User: The target is a general stress protein from Bacillaceae.

Target sequence: MSLIQLQNEQDWNLVKEQKKRLIIMKNSTTCPVSHEAFKEYQKFASENEEETLYYLNVQDSRPLSNLIADQTGVKHESPQVLIFEDDTVVWHDSHWNITNKKLTQANEKTKA

Starting antibody Fv, numbered sequentially along each chain: VH: QVQLVQSGGGLVKPGGSLRLSCAASGFTEDVELDSWIRQAPGKGLEWVSDITGDGSSKEYADFVKGRLTISRDNVKNSMYLHMNSLRVEDTAVYYCARWTEDRQVWGQGTLVTVSA VL: EIVMTQSPGTLSLSPGETATLSCRASQMDEENWVAWYQQRRGQAPRLLIYGASNRATDTPDRFRGSGSGTDFILTISRLEPEDFAVYYCQYYYNLTWTFGQGTKLEIK

Predicted starting complex, target first:
């Protein structure tokens, strides 16, 4: 299982250059809604061990969080998960909607 | 400066209705959860209801389901508690509270008195 | 249904002393999100500690949260006059809040 924290734009650019498909979560370390969503994300990661999943903590990485919103046109929210295919967001959801079930469904539906 | 300002309380007879309002100002960060919490005179805190920042999900304490309804208006930056079929046991100070991605903020409280 | 039980109900101490407040959940689950609140007389509650042990913004470092599983502790070192208030623990799970009944910290 690989769940990798990104800190800054340099980390993000490197991952984008190396991966055709990306899954990333914006997490808040303060709010209980994000806490529950992160547990669901970890469960999803444990059930998809061959995928590398990414996250950022807004408190640690706010410039990166804002950059992703600017680059994609997807309004910043936390908790939020985005799925990228070829540098394009193909799915996103936020808040209470981030569950292992919905992540699994989104992952299956967005694979070409 | 962020704040939550409450209004809409007062005195009502059993079976009556009220709408509590909670107006938000100064917030620039994402809102994860808005809540109503109440406190009967001389008693502890009791959770009433939650609504997610986008309004997509709502939860209620068992004792208030069917009588109290939470809502929000994101254009007006406001949250509401619609109270119906009020009982004497609903007498309390009602607080709104907000979790953002960064912090928690409380309103000043609004007294609701249900008395015959 | 999870019940949060606080002890003691009332704690009488003097400024400069250390207060230890306990909160116990009625059952263990895998979620450890517990918060502690201070409520001074006539005021709204104020978040002190979230996620069992993290201090909220502006919480003095003399406030420390600890615990896991079903047992959680708030420790207040070097009590100041403004610390004499009512303290609530709160468990959060799946959009619901469960409060303990409170501990009143009063000046001896």
């Amino acid at each position: 299982m690989s769940l990798i924290q990104l800190q800054n734009e340099q980390d993000w650019n490197l991952v984008k250059e190396q991966k055709k498909r990306l899954i990333i979560m914006k997490n808040s370390t303060t709010c209980p809604v994000s806490h529950e969503a992160f547990k669901e994300y970890q469960k999803f990661a444990s059930e998809n061990e061959e995928e590398t999943l990414y996250y950022l903590n807004v408190q640690d990485s706010r410039p990166l969080s804002n950059l992703i919103a600017d680059q994609t046109g997807v309004k910043h929210e936390s908790p939020q998960v985005l799925i990228f295919e070829d540098d394009t967001v193909v799915w996103h959801d936020s808040h209470w909607n981030i569950t292992n079930k919905k992540l699994t469904q989104a992952n299956e539906k967005t694979k070409a | 400066q962020v704040q939550l300002v409450q209004s809409g309380g007062g005195l009502v007879k059993p079976g009556g209705s009220l709408r509590l309002s909670c107006a938000a100002s100064g917030f620039t960060e994402d809102v994860e959860l808005d809540s109503w919490i109440r406190q009967a005179p001389g008693k502890g805190l009791e959770w009433v209801s939650d609504i997610t920042g986008d309004g997509s999900s709502k939860e209620y304490a068992d004792f208030v389901k069917g009588r109290l309804t939470i809502s929000r208006d994101n254009v007006k930056n406001s949250m509401y508690l619609h109270m119906n079929s009020l009982r004497v046991e609903d007498t309390a100070v009602y607080y709104c509270a907000r979790w953002t991605e960064d912090r928690q903020v409380w309103g000043q409280g609004t007294l609701v008195t249900v008395s015959a | 249904e999870i019940v949060m039980t606080q002890s003691p109900g009332t704690l009488s101490l003097s400024p400069g002393e250390t207060a230890t407040l306990s909160c116990r959940a009625s059952q263990m689950d895998e979620e450890n999100w517990v918060a502690w609140y201070q409520q001074r007389r006539g005021q709204a509650p104020r978040l002190l500690i979230y996620g069992a042990s993290n201090r909220a913004t502006d919480t003095p470092d003399r406030f420390r949260g600890s615990g896991s599983g079903t047992d959680f502790i708030l420790t207040i070192s070097r009590l100041e006059p403004e610390d004499f208030a009512v303290y609530y623990c709160q468990y959060y799970y799946n959009l619901t809040w469960t409060f303990g009944q409170g501990t009143k910290l009063e000046i001896k």

Advisor: Every effect described here rests on how a structure prediction model rates the interface, so structures and outcomes alike are computed, not measured.

User: What do heavy Thr100 to Val and heavy Asp102 to Ile do together?

Advisor: Computed binding goes down against the starting design, our first reference. Heavy Asp102 forms a salt bridge with target Arg62 and a hydrogen bond with target Gln59, whereas Ile only rests against Gln59. Heavy position 100 has little contact either way, so the lost carboxylate is the likelier cause.

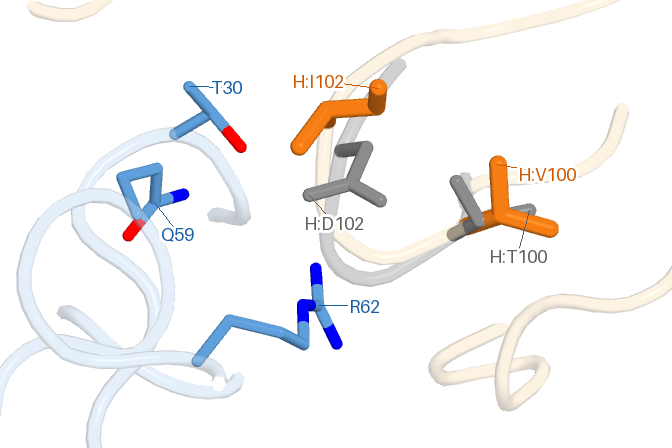
Heavy Asp102 to Ile and Thr100 to Val, with old side chains gray, new ones orange, and target Thr30, Gln59 and Arg62 blue. Here and below, any dashes link polar atoms that lie close in one sampled model; the discussion ignores those that don't recur across predictions.

User: What about heavy Glu32 to Tyr with light Asn32 to Lys?

Advisor: The modelled interface deteriorates sharply. Heavy Glu32 hydrogen-bonds to target Ser78 and to both the side chain and backbone of target Ser34. Tyr still bonds to Ser78 but loses Ser34. Light position 32 has no stable contact before or after, which points toward the heavy substitution.

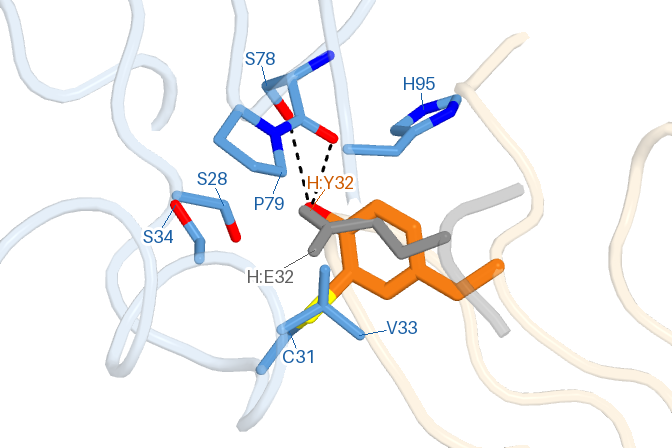
Heavy Glu32 to Tyr near target Cys31, Ser34, Ser78 and His95.

User: And light Tyr93 to Ser?

Advisor: Predicted binding is essentially unchanged, and the reference stays. Both side chains only graze target Glu36, suggesting that the ring contributes little.

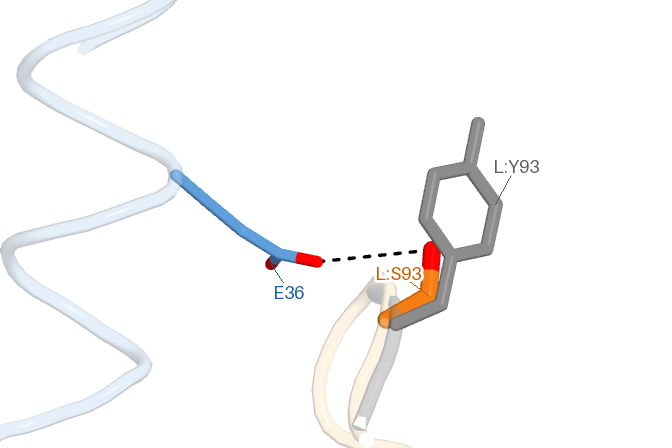
Light Tyr93 to Ser beside target Glu36.

User: How do heavy Thr52 to Val and light Tyr92 to Arg fare?

Advisor: They are predicted to destabilize the complex. In CDR-L3, light Tyr92 lies against target Pro32 and Glu36, and Arg leaves both for target Trp96. Heavy Val52 keeps its contact with Trp96 and adds target His95. Losing the tyrosine's packing may outweigh these gains, though neither substitution is isolated.

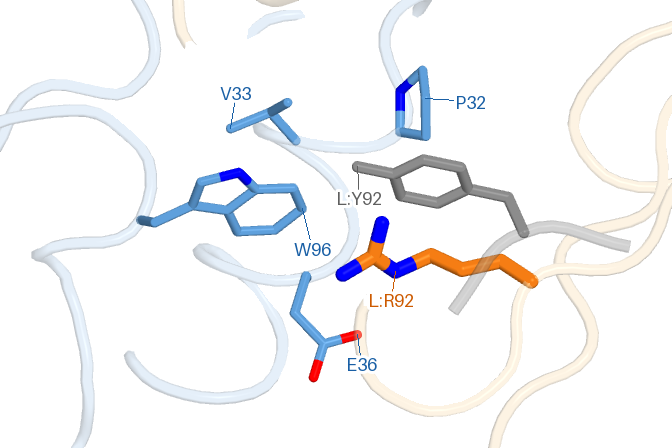
Light Tyr92 to Arg with target Pro32, Glu36 and Trp96.

User: What happens with heavy Asp30 to Leu and light Trp33 to Leu?

Advisor: Predicted binding is reduced. Heavy Leu30 lacks the hydrogen bonds Asp makes to target His95 and the Ser78 backbone. Light Trp33 spans target Pro32 and His35, while the smaller Leu reaches only His35. Heavy Glu32 also loses its bonds to target Ser34, so several losses could contribute.

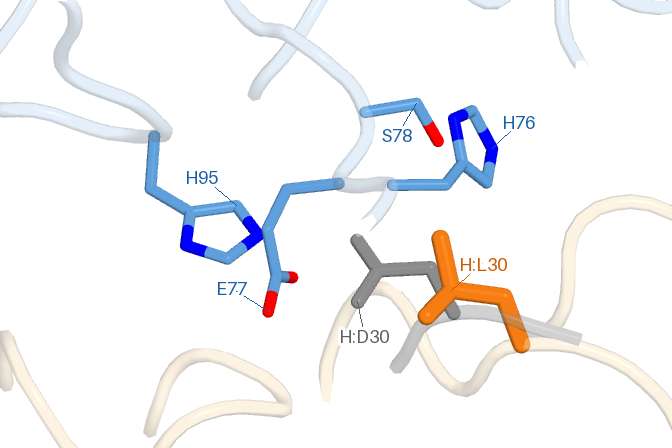
Heavy Asp30 to Leu near target Glu77, Ser78 and His95.

User: How about heavy Ser57 to Leu and light Tyr50 to Asn?

Advisor: This pair is predicted to diminish binding. Light Tyr50, a framework residue, sits against target Thr30, which the shorter Asn hardly reaches. Heavy position 57 contacts target Trp96 either way, so the missing ring is the more plausible explanation.

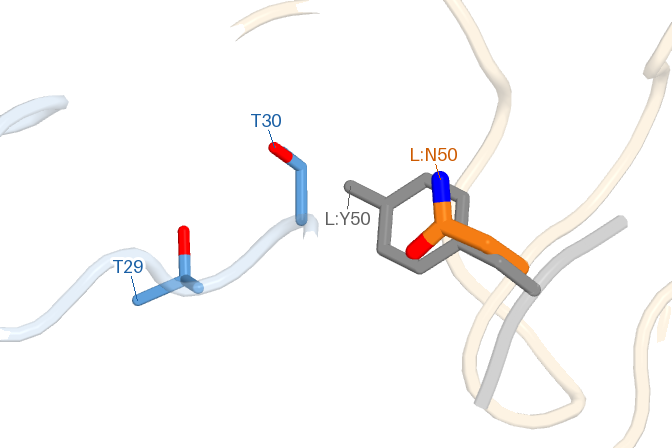
Light Tyr50 to Asn beside target Thr29 and Thr30.

User: What does heavy Arg103 to Tyr do?

Advisor: Computed binding goes up, and this design becomes the reference. Direct contacts do not explain it: in CDR-H3, Arg only brushes target Thr30, and Tyr has no stable contact. Elsewhere, heavy Thr52 gains packing against target His95, while heavy Asp30 loses its bond to the target Ser78 backbone and its closeness to target Glu77. Less repulsion between those acids may help.

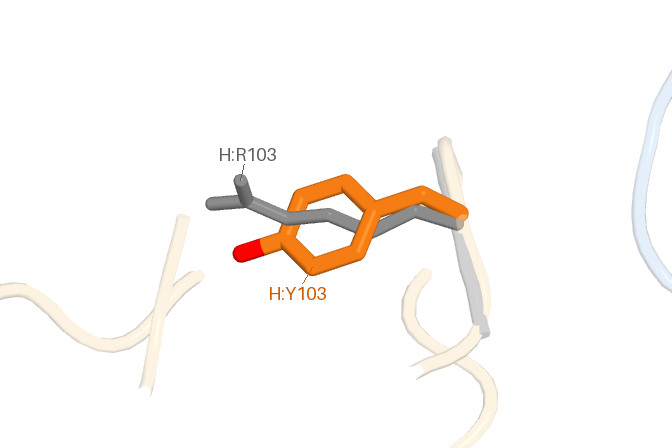
Heavy Arg103 to Tyr, with no target residue close enough to be drawn.

User: And heavy Ser56 to Ala with heavy Ser57 to Thr?

Advisor: The modelled interface deteriorates relative to the new reference. Heavy Ala56 loses a faint contact with target Asn97, and heavy Thr57 still meets target Trp96. The cost may be indirect, since heavy Leu33 and Asp50 come away from Trp96, heavy Thr52 leaves target His95, and heavy Asp30 returns to target Glu77.

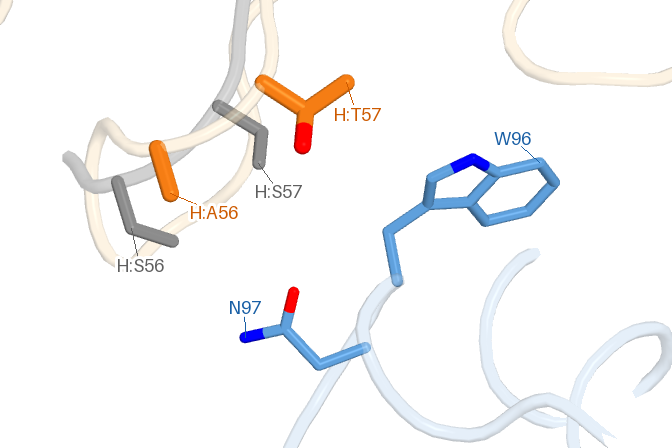
Heavy Ser56 to Ala and Ser57 to Thr near target Trp96 and Asn97.

User: What follows from heavy Glu32 to Gln and heavy Asp102 to Leu?

Advisor: Computed binding goes down. Heavy Gln32 still bonds to the side chains of target Ser34 and Ser78, but misses the Ser34 backbone, which may prefer a charged acceptor. Heavy Leu102 gives up the polar links to target Gln59 and Arg62. Either loss could account for the result.

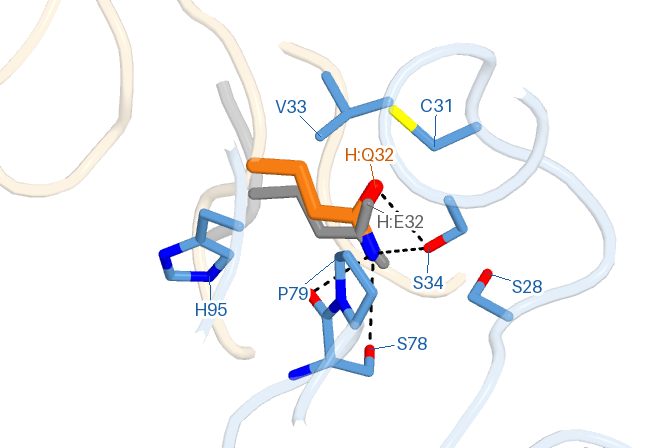
Heavy Glu32 to Gln with target Cys31, Val33, Ser34 and Ser78.

User: What about heavy Glu32 to Phe and light Trp97 to Met?

Advisor: They are predicted to destabilize the complex severely. Heavy Phe32 packs broadly, including against target Cys31, Pro79 and His95, but its ring cannot replace the hydrogen bonds to target Ser34 and Ser78. Light position 97 has no lasting target contact in either form. Packing seems a poor substitute for polar bonds here, although the light substitution could act indirectly.

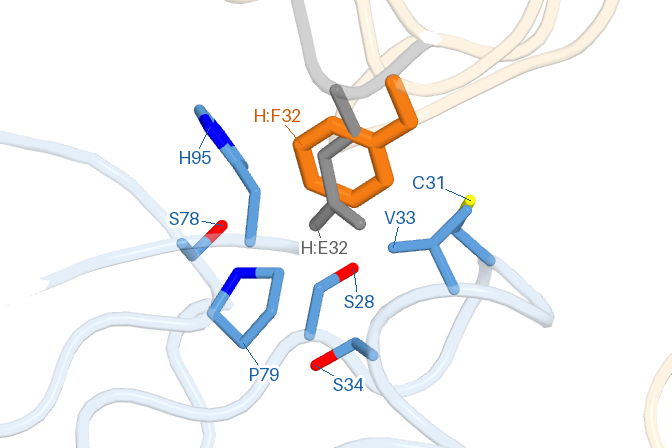
Heavy Glu32 to Phe among target Cys31, Ser34, Ser78, Pro79 and His95.

User: How does the design with heavy Glu32 to His and heavy Trp99 to Asn do?

Advisor: Its predicted binding is reduced. Heavy His32 bonds to the backbone of target Ser78 but loses glutamate's bonds to the serines. In CDR-H3, heavy Trp99 covers target Thr30, Cys31 and Pro32, whereas Asn only skims the latter two. Both changes plausibly hurt.

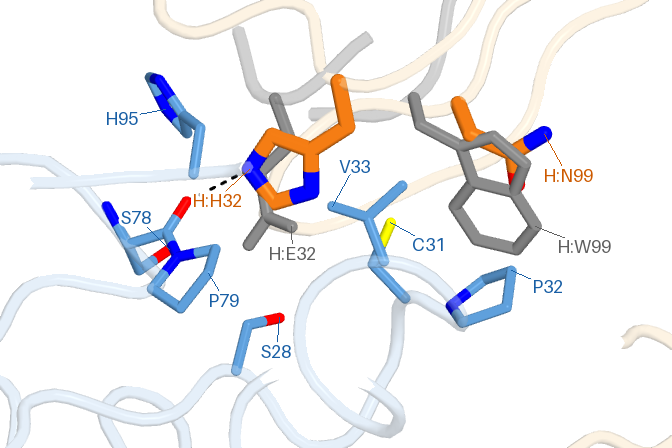
Heavy Glu32 to His and Trp99 to Asn near target Cys31, Pro32 and Ser78.

User: And heavy Trp99 to Phe alone?

Advisor: Computed binding goes down steeply. Phe makes no stable target contact. Heavy Glu32 also loses its bond to the target Ser34 backbone, and heavy Asp102 its bond to target Gln59. The large indole probably both fills this site and steadies neighboring bonds. The contacts do not explain why this design suffers more than the one carrying Asn.

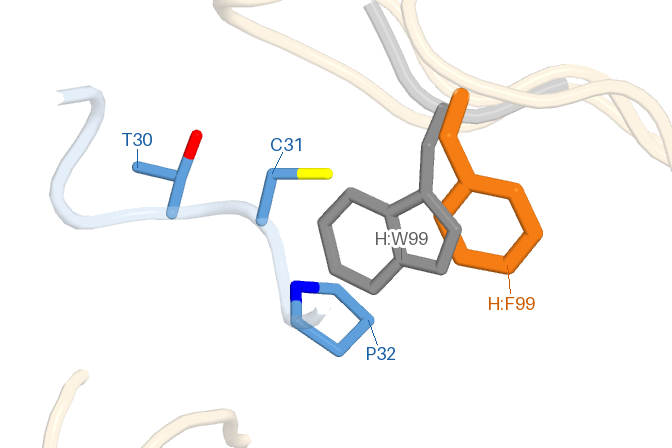
Heavy Trp99 to Phe beside target Thr30, Cys31 and Pro32.

User: What is the effect of heavy Glu32 to Asn and heavy Thr52 to Trp?

Advisor: They are predicted to diminish binding. Heavy Asn32 bonds only to the target Ser78 backbone, perhaps being too short to bridge to target Ser34. Heavy Trp52 retains target Trp96 but loses target His95, and heavy Leu33 and Asp50 lose their hold on Trp96, possibly through crowding.

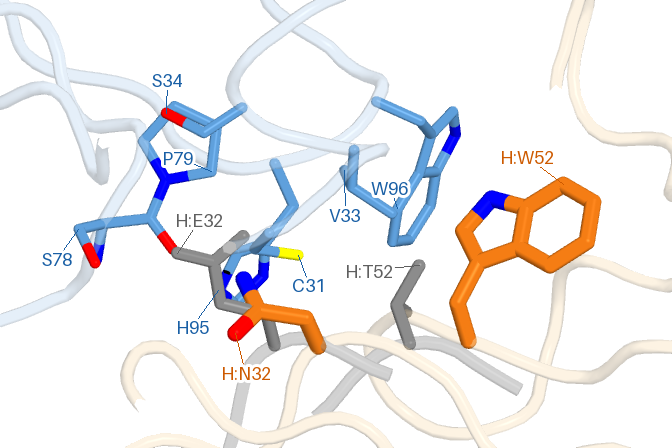
Heavy Glu32 to Asn and Thr52 to Trp with target Ser34, Ser78, His95 and Trp96.

User: What about heavy Asp30 to Ser and light Glu31 to Thr?

Advisor: The modelled interface improves, making this the reference. Heavy Asp30 rests against target His76 beforehand, while Ser only grazes that loop. Light Thr31 packs against target Lys39, which Glu scarcely contacts, and heavy Asp54 gains a hydrogen bond to target His95. Removing acids near target Glu77 and Glu36 may help, but the earlier design with heavy Leu30 shows that dropping an acid is no guarantee.

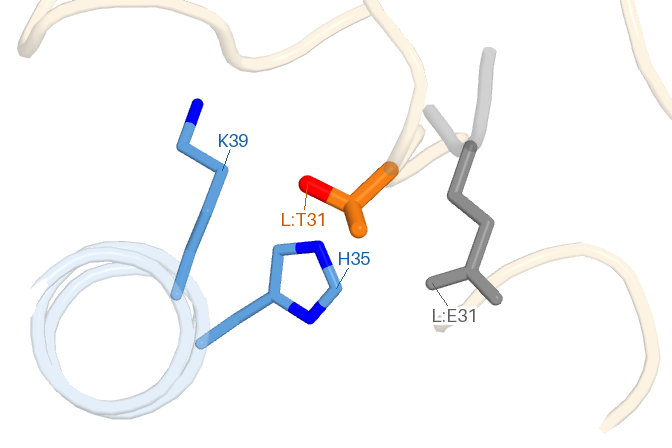
Light Glu31 to Thr near target His35 and Lys39.

User: How do heavy Asp54 to Asn and heavy Ser56 to Arg fare?

Advisor: They are predicted to boost binding, and both join the reference. In CDR-H2, heavy Asn54 keeps the hydrogen bond and packing with target His95 without placing a negative charge near target Glu77. Heavy Arg56 trades a marginal contact with target Asn97 for a salt bridge to target Asp93. Light Tyr92 also gains a hydrogen bond to target Trp96. Both substitutions appear to suit this acidic patch, though their separate shares are unknown.

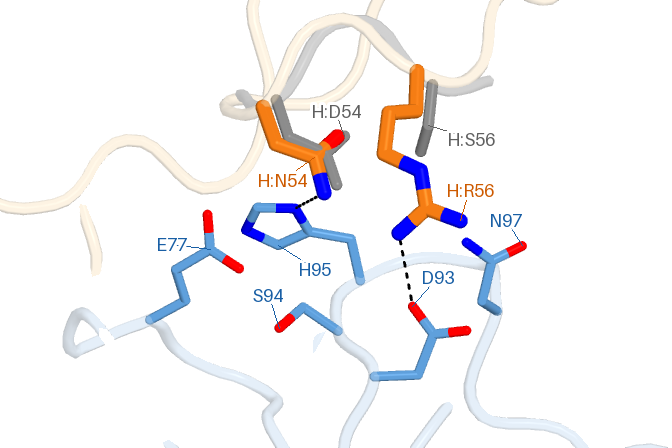
Heavy Asp54 to Asn and Ser56 to Arg with target Glu77, Asp93, His95 and Asn97.

User: Which design is best overall, and what does this target want from a binder?

Advisor: The best is this latest reference, combining heavy Asp30 to Ser, Asp54 to Asn, Ser56 to Arg and Arg103 to Tyr with light Glu31 to Thr. Its predicted binding is greatly improved over the start, and its interface is modelled with confidence.

Final sequence: VH: QVQLVQSGGGLVKPGGSLRLSCAASGFTESVELDSWIRQAPGKGLEWVSDITGNGRSKEYADFVKGRLTISRDNVKNSMYLHMNSLRVEDTAVYYCARWTEDYQVWGQGTLVTVSA VL: EIVMTQSPGTLSLSPGETATLSCRASQMDETNWVAWYQQRRGQAPRLLIYGASNRATDTPDRFRGSGSGTDFILTISRLEPEDFAVYYCQYYYNLTWTFGQGTKLEIK

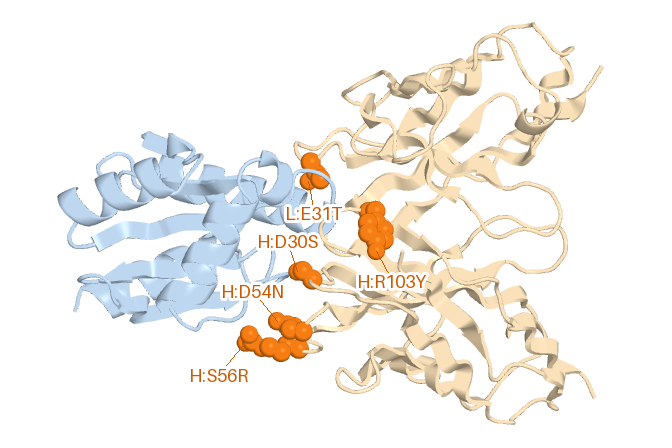
The final complex, with the target pale blue, the binder pale orange and side chains that differ from the start as orange spheres.

The predictions favor tryptophan at heavy 99, covering target Thr30 to Pro32, where even Phe falls far short. They also favor glutamate at heavy 32, bridging target Ser34 and Ser78. Every replacement tried there loses the Ser34 backbone bond, although each comes with a second substitution. Acids at heavy 101 and 102 pair with target Arg62, with position 101 untested.

Around this core, the preferred designs keep aromatic rings at light 33, 50 and 92, against target Thr30, Pro32, His35 and Glu36. They also surround target Trp96 with heavy Leu33, Asp50, Thr52 and Ser57 and light Leu95. Near the target's acids, they have neutral polar residues at heavy 30, heavy 54 and light 31, and arginine at heavy 56. Tyrosine at heavy 103 seems to help indirectly.

The predictions argue against trading the core carboxylates for hydrophobic bulk, shrinking the well-packed aromatic rings, or putting negative charge beside target Glu77.